The target was a CHAP domain-containing protein from Spirosoma, possibly just one domain of it. The site was a patch of helices, loops and strands, approached by a 124-residue nanobody. All structures and binding effects here were evaluated in silico, and none was measured.

Target: MALFCRVLAQLLIIHTLAYGQAPRIGERRAVVAVAQQYIGVRETGENRGEPYRLFIQPYGYGPGTMWCGLFLHHCYTQAVIKHGVKGAALAANWGLPAKTIISRWGRQVAKRPPLAGDVALYRFGQSRICHVELILNWPSDEDYFWVIGGNTSNPANAKEEGVFAKRRLKKDCLVVNRIDFFN

Starting nanobody: QVQLVESGGGLVQAGGSLTLSCVASGRTFSDYTFGWFRQAPGKEREFVAAILWILDITNYADSVKGRFTISRDDAKNTVYLQMNSLKPEETAVYYCAAAKLGGLIRYGRSSYYWGQGTQVTVSS

A model of the two together, with the target as the first chain:
């Protein structure tokens, strides 16, 4: 099994390089591997508890800081991937026109669909981006996809906030690439 | 609800290898993250490895990285733990665990389904 998986991964890398655009598939999987370790971490108490100690304080912010962007920053940093976002605590700073895969209203503007490790950005009816999540998949024949997000509600208990895996509607988000050099 | 049955434990000499299996029965296997935990006598249960329900993303405790490999075969409803270069300190009861659409987590809380465990003894 381990040898079979390694051979399959090597074949995907060789195949991708032959077509001139090489998604950093190993790096994308590494960012997801970091993120999944935290599914189920929940806010507690006035200063947010474990999310503050894991995702906020290590990066120099106080307990009142919204942390969905810092969760992504943590995941990228632990995977040793430079995402290029300045001021990662602010969700809107994750947006970048040159790296956009899915634009406003669900329009794919890059030649490839979103991949695991890309970033979903949300307005939730507001005028500016207010939330970001890590993409797990983008199935071609479904309206929904999976994410891992921090500072978001528990799908099993909407009053809890923390790190959770969720299904999201494709039409509700923008998508940016923060891993590959090109889209 | 899912039921988990481990097998493959036993006695092995230090430096040896062992493969644990966990057969899952019940509801949809593909909706579950699976993992292995272990508990030595007098110690708390500790995380060993997990494999996510999507993308087959794996995670390992630092102490086992590079030596242990978790995998899953959805057609057989079975999760495996390949353990190589075993050390005497890895003597423990090994438990299979499952969490629906969740992480088997070092840092968070989830409701898990547990197997009854299989004994692994590594002699020096």
């Amino acid at each position: 099994m381990a040898l079979f998986c390694r051979v399959l991964a090597q074949l995907l890398i060789i195949h991708t390089l032959a077509y001139g655009q090489a998604p950093r598939i190993g790096e994308r999987r590494a960012v997801v591997a970091v993120a999944q370790q935290y599914i189920g971490v929940r806010e507690t108490g006035e200063n947010r508890g474990e999310p503050y100690r894991l995702f906020i304080q290590p990066y120099g912010y106080g307990p009142g800081t919204m942390w969905c962007g810092l969760f992504l920053h943590h995941c990228y940093t632990q995977a040793v991937i430079k995402h290029g976002v300045k001021g990662a605590a602010l969700a809107a700073n994750w947006g970048l026109p040159a790296k956009t895969i899915i634009s406003r209203w669900g329009r794919q503007v890059a030649k490839r669909p979103p991949l695991a490790g890309d970033v979903a950005l949300y307005r939730f009816g507001q005028s500016r981006i207010c939330h970001v999540e890590l993409i797990l998949n983008w199935p071609s024949d479904e309206d929904y996809f999976w994410v891992i997000g921090g500072n978001t509600s528990n799908p099993a208990n909407a009053k809890e906030e923390g790190v959770f895996a969720k299904r999201r509607l494709k039409k509700d988000c923008l998508v940016v690439n923060r891993i590959d050099f090109f889209n | 609800q899912v039921q988990l049955v481990e097998s493959g434990g036993g006695l092995v000499q230090a430096g040896g290898s062992l493969t644990l299996s966990c057969v899952a029965s019940g509801r949809t296997f593909s909706d579950y993250t699976f993992g292995w935990f272990r508990q030595a006598p007098g110690k708390e249960r500790e995380f060993v490895a997990a494999i996510l329900w999507i993308l087959d993303i794996t995670n390992y405790a630092d102490s086992v990285k590079g030596r242990f490999t978790i995998s899953r075969d959805d057609a057989k409803n079975t999760v495996y733990l390949q353990m190589n270069s075993l050390k005497p300190e890895e003597t423990a009861v090994y438990y299979c665990a499952a969490a629906k659409l969740g992480g088997l987590i070092r840092y968070g809380r989830s409701s898990y389904y547990w197997g009854q465990g299989t004994q692994v003894t590594v002699s020096s």

Numbering is sequential along each chain, with no antibody scheme. At the start, the nanobody's CDR2 lay against the target's Arg29 to Gln37 stretch and a largely hydrophobic patch around Leu136 and Trp146. CDR3 reached the target's Gln37, Tyr38, Gly40, Leu54 and Trp146. Each trial mutated the template, meaning the best nanobody so far.

Trial 1 was Ile57→Arg, predicted to bind much more weakly than the starting template. In CDR2, Ile57 had rested on the target's Arg29, Val32 and Ala33. The variant could not be placed with confidence, perhaps because a long, positive side chain suited neither the small nonpolar residues nor the neighbouring arginine.

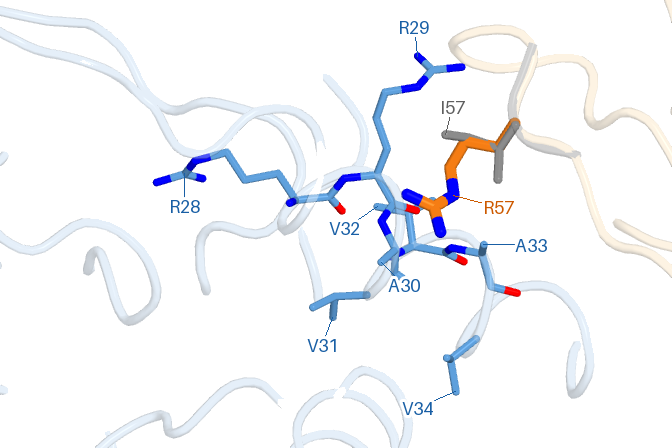
Ile57→Arg laid onto the template's pose near target Arg29, Val32 and Ala33, with the old side chain gray, the new one orange and target residues blue. Each close-up shows one of several predicted models, with close polar atoms joined by dashes; the description keeps to bonds found in a majority of the models.

In trial 2, under Asp31→Glu + Leu101→Tyr + Gly108→Asn + Tyr112→Leu, the predicted interaction was strongly favoured, and this became the template. In CDR3, Gly108 had only brushed the target's Ile39 to Val41 loop, whereas Asn108 hydrogen bonded to target Arg42. Tyr101 stayed on target Trp146, as the leucine had, and positions 31 and 112 made no lasting contact before or after.

The rest of CDR3 adjusted too. Ile105 picked up target Gln37, Tyr107 traded Gln37 for Val41, and Arg109 lost its backbone hydrogen bond to target Gly40. No single mutation could be credited.

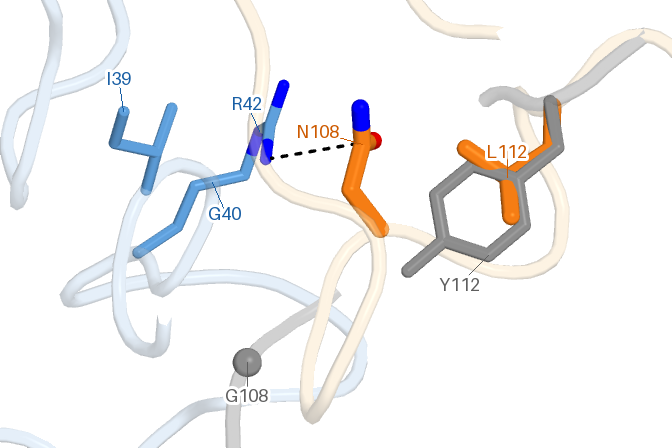
Gly108→Asn + Tyr112→Leu, with the old binder laid onto the new pose near target Ile39, Gly40 and Arg42.

Trial 3 was Gly102→Asn, which, all told, was modelled to bind far more weakly. This CDR3 glycine had grazed target Ile39, and the asparagine packed against it. Added contact did not explain the loss, though the loop may have needed a backbone shape that glycine adopts easily.

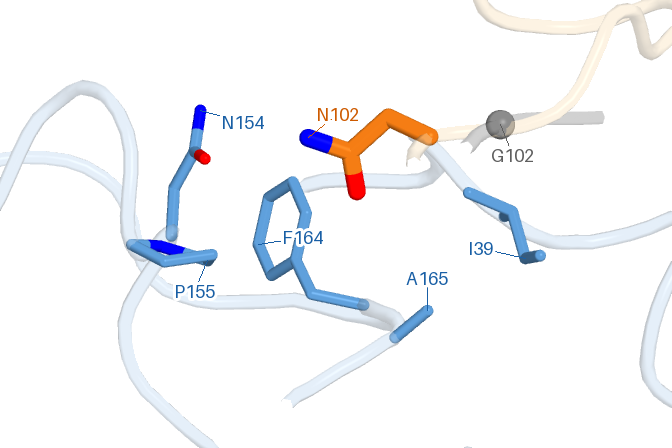
Gly102→Asn near target Ile39 and Phe164.

Trial 4 set Tyr107→Gly against the template: predicted binding was stronger, and the mutation was kept. The tyrosine had looked useful, packing on the target's Tyr38, Val41, Asn47 and Leu54 and hydrogen bonding to its Glu50. Glycine merely skimmed target Ile39 and Gly40, but the neighbouring binder residue, Arg106, now lay on Val41 and formed a salt bridge with Glu50. Removing the ring probably let the arginine reach an acid it could complement in charge.

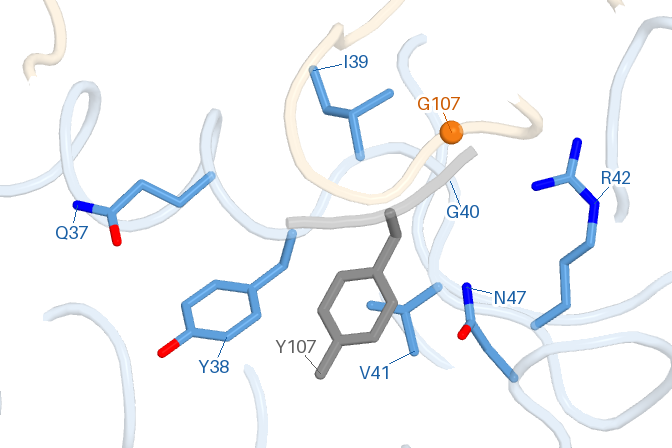
Tyr107→Gly near target Tyr38, Val41 and Asn47.

In trial 5, under Ile57→Ser, the computed interaction was favoured, and the serine joined the template. Packing on the target's Arg29, Val32 and Ala33 gave way to backbone and side-chain hydrogen bonding with its Gln36, while binder Leu55 lost its backbone bond to Arg29. Taken with the arginine result, this suggested that the position preferred a small polar group able to pair with the glutamine's amide.

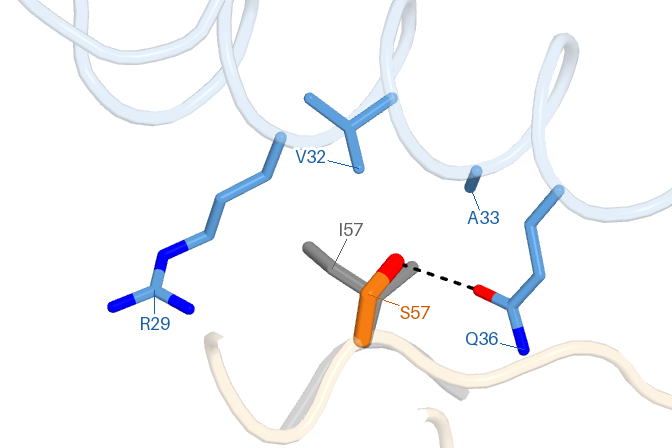
Ile57→Ser near target Arg29, Val32, Ala33 and Gln36.

Trial 6 combined Ser57→Val + Asn59→Arg + Tyr101→Pro + Gly107→Asn and was expected to bind much more weakly. No reliable pose emerged. Valine lacked the hydroxyl that Ser57 had offered target Gln36, arginine replaced an amide bonded to Gln36 and the Ala33 backbone, and proline removed the ring on target Trp146. Position 107 also regained bulk. Any of these could have contributed.

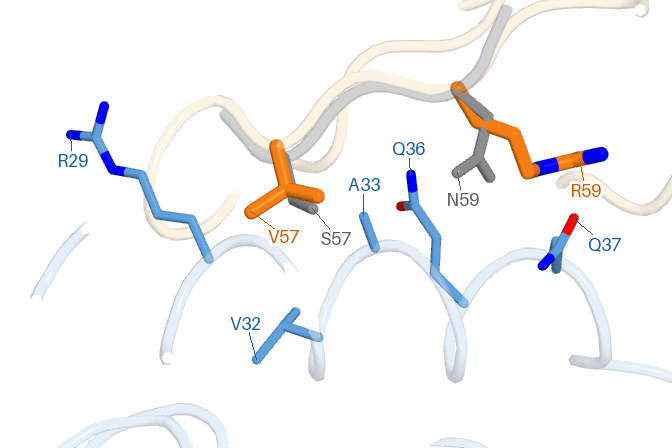
Ser57→Val + Asn59→Arg near target Ala33, Gln36 and Gln37.

Trial 7 compared Ala50→Gln + Leu55→Ile + Gly102→Trp + Ile105→Thr with the template: predicted binding was weaker. Like the alanine, binder Gln50 hardly met the target. Ile55 kept target Val32 and Leu136 but lost Ala116, and Thr105 loosened the contact with target Gln37. Trp102 found new packing on the target's Gly40, Arg42 and Phe164.

Elsewhere, binder Ser30 and Glu31 reached target Trp146, and Thr58 gained a backbone bond to Gln36. However, binder Trp53 left Trp146 and Ala165, and Ile54 left Leu136. The new contacts apparently failed to make up for the disturbed hydrophobic packing.

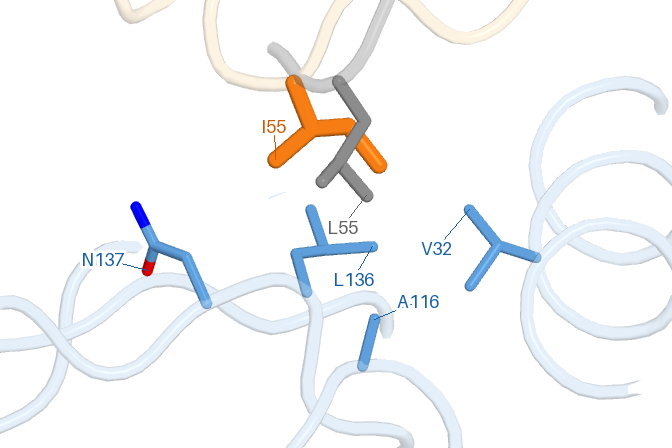
Leu55→Ile near target Val32, Ala116 and Leu136.

In trial 8, under Leu52→Thr, the modelled interaction was heavily disfavoured. Threonine still packed on target Gln36, as the CDR2 leucine had, and even added a hydrogen bond. But binder Asn59 lost its own bond to Gln36, and Leu55 came off target Leu136. The leucine's bulk may have held CDR2 in shape for those contacts.

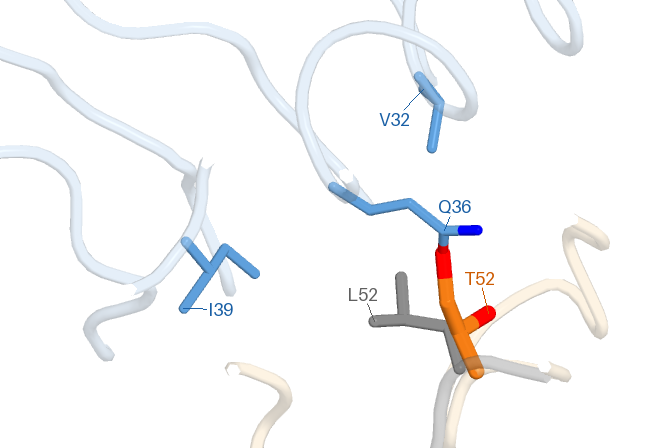
Leu52→Thr near target Val32, Gln36 and Ile39.

Trial 9 was Leu55→Phe + Asn59→Pro + Tyr101→Glu + Gly102→Thr, predicted overall to bind far more weakly. Its placement was uncertain, and the causes could not be separated. Phenylalanine may have crowded the target's Val32, Ala116 and Leu136, where leucine had fitted. Proline could not reproduce Asn59's hydrogen bonds, glutamate put a charge where a ring had met target Trp146, and Gly102 was lost again.

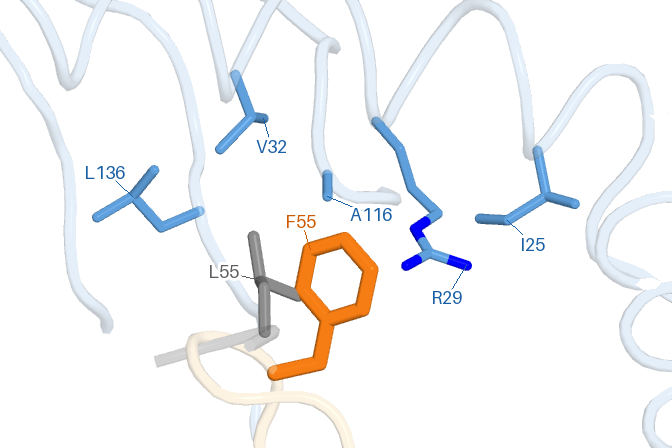
Leu55→Phe near target Val32, Ala116 and Leu136.

Trial 10 set Leu52→Phe + Leu55→Tyr + Ser57→Gln + Arg106→Gly against the template: computed binding was much weaker. No dependable pose was found. The CDR2 mutations all enlarged side chains facing target Gln36 or the Val32 and Leu136 patch, while glycine removed the arginine that had paired with target Glu50. Crowding and the lost charge were both plausible causes.

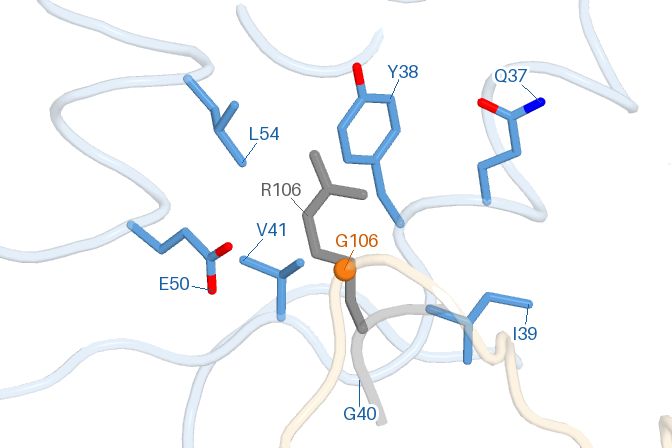
Arg106→Gly near target Tyr38, Val41 and Glu50.

In trial 11, under Gly107→Ser, the predicted interaction was essentially unaffected, so glycine stayed. Serine skimmed target Ile39 and Gly40 much as glycine had, and also brushed Arg42, while binder Arg106 added packing on Gly40. A small side chain seemed to leave the arginine enough room.

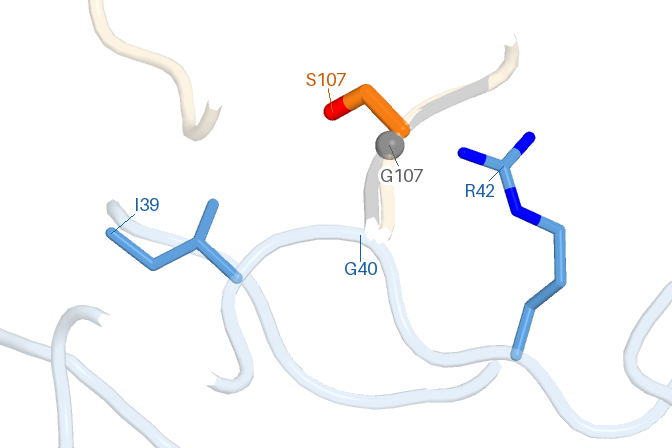
Gly107→Ser near target Ile39, Gly40 and Arg42.

Trial 12 was Ile51→Ser, which, all told, was expected to bind more weakly. Both residues only grazed target Gln36, so the contacts gave no explanation. This position usually faces the nanobody's core, and serine may have supported CDR2 less well.

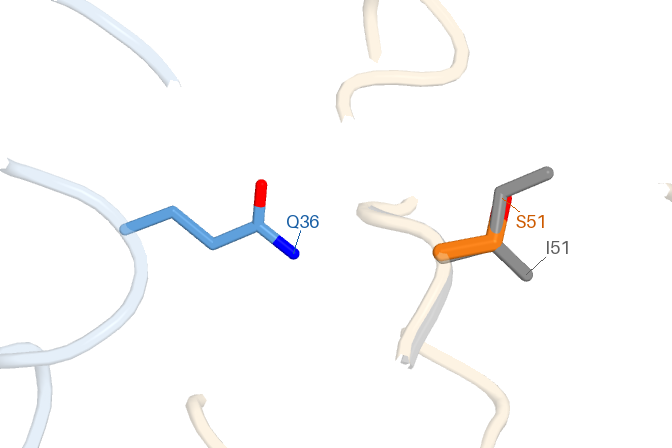
Ile51→Ser near target Gln36.

Trial 13 compared Gly103→Ile with the template: predicted binding was far weaker. The CDR3 glycine had sat lightly against target Ile39, and the variant gave no trustworthy pose. A branched side chain may have clashed there or restricted the loop's backbone.

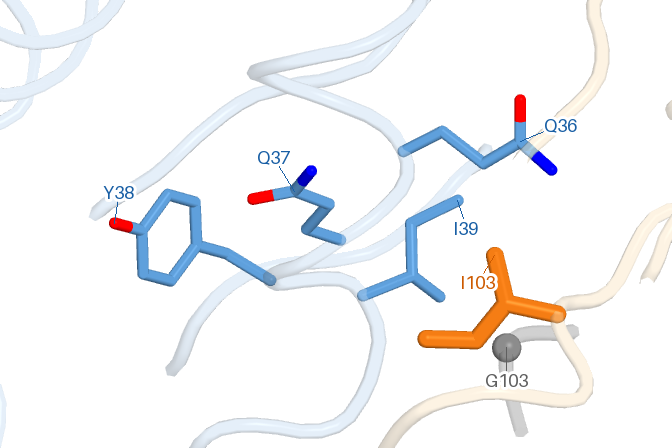
Gly103→Ile near target Gln37, Tyr38 and Ile39.

In trial 14, under Gly102→Ser, the computed interaction was strongly disfavoured. Serine just brushed target Ile39 and Gly40, and binder Leu55 regained its backbone bond to target Arg29, neither of which explained the drop. Since even serine fared badly, while the combination containing tryptophan lost less, backbone freedom seemed a likelier issue than simple crowding.

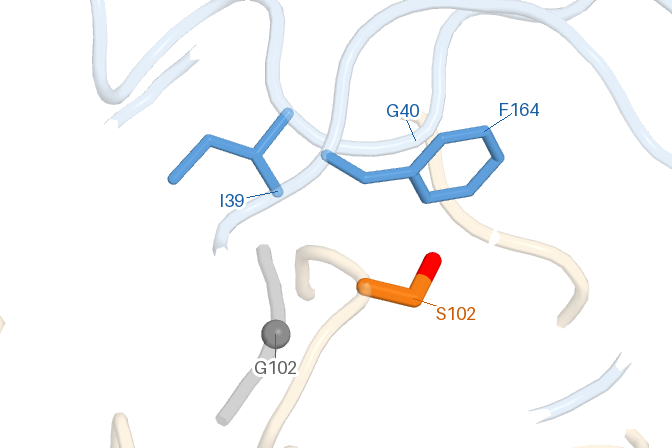
Gly102→Ser near target Ile39, Gly40 and Phe164.

Trial 15 combined Ile54→Thr + Ser57→Ile + Gly103→Thr + Gly107→Arg and was modelled to bind much more weakly. It could not be positioned reliably. Threonine shrank the hydrophobic side chain that had lain on the target's Leu136, Asn137 and Trp146, isoleucine removed the hydroxyl beside target Gln36, and both glycines near target Ile39 acquired side chains. The individual effects remained unknown.

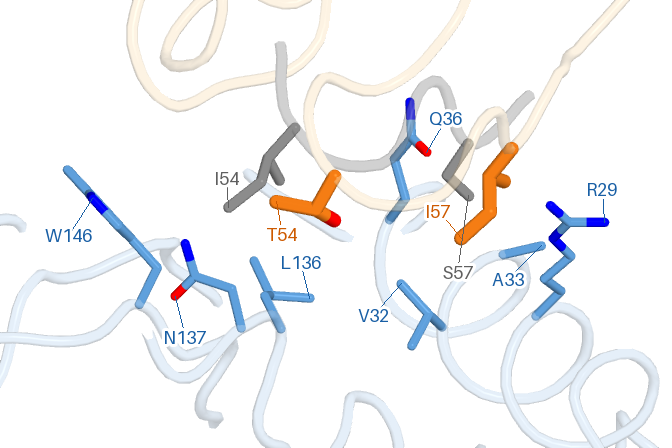
Ser57→Ile + Ile54→Thr near target Gln36, Leu136, Asn137 and Trp146.

The best design overall came from trial 5 and carried Asp31→Glu + Ile57→Ser + Leu101→Tyr + Tyr107→Gly + Gly108→Asn + Tyr112→Leu. It had a confidently modelled interface and was predicted to bind far more strongly than the start.

Final nanobody: QVQLVESGGGLVQAGGSLTLSCVASGRTFSEYTFGWFRQAPGKEREFVAAILWILDSTNYADSVKGRFTISRDDAKNTVYLQMNSLKPEETAVYYCAAAKYGGLIRGNRSSLYWGQGTQVTVSS

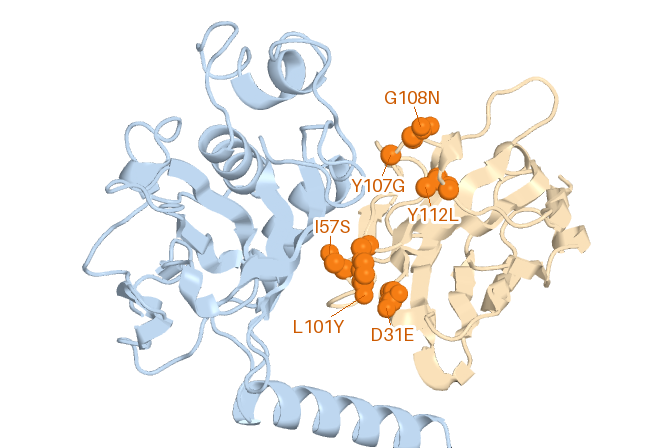
The whole final complex, with the target pale blue, the binder pale orange and side chains that differ from the start as orange spheres.

For this target, the predictions favoured hydrophobic side chains at binder positions 53, 54, 55 and 101 (here Trp, Ile, Leu and Tyr), covering the target's Val32, Ala116, Leu136, Trp146 and Ala165. Target Gln36 was best served by Leu52 for packing and the compact polar Ser57 and Asn59 for hydrogen bonds. In CDR3, Ile105 lay on target Gln37, and Arg106 paired with target Glu50, with a small residue, glycine or serine, preferred at 107. Several of these roles rested on modelled contacts and combined mutations only.

The predictions argued against replacing Gly102 or Gly103, putting small polar residues at 51 or 52, or placing arginine at 57. Extra contacts were not enough on their own, especially when existing CDR2 packing was lost.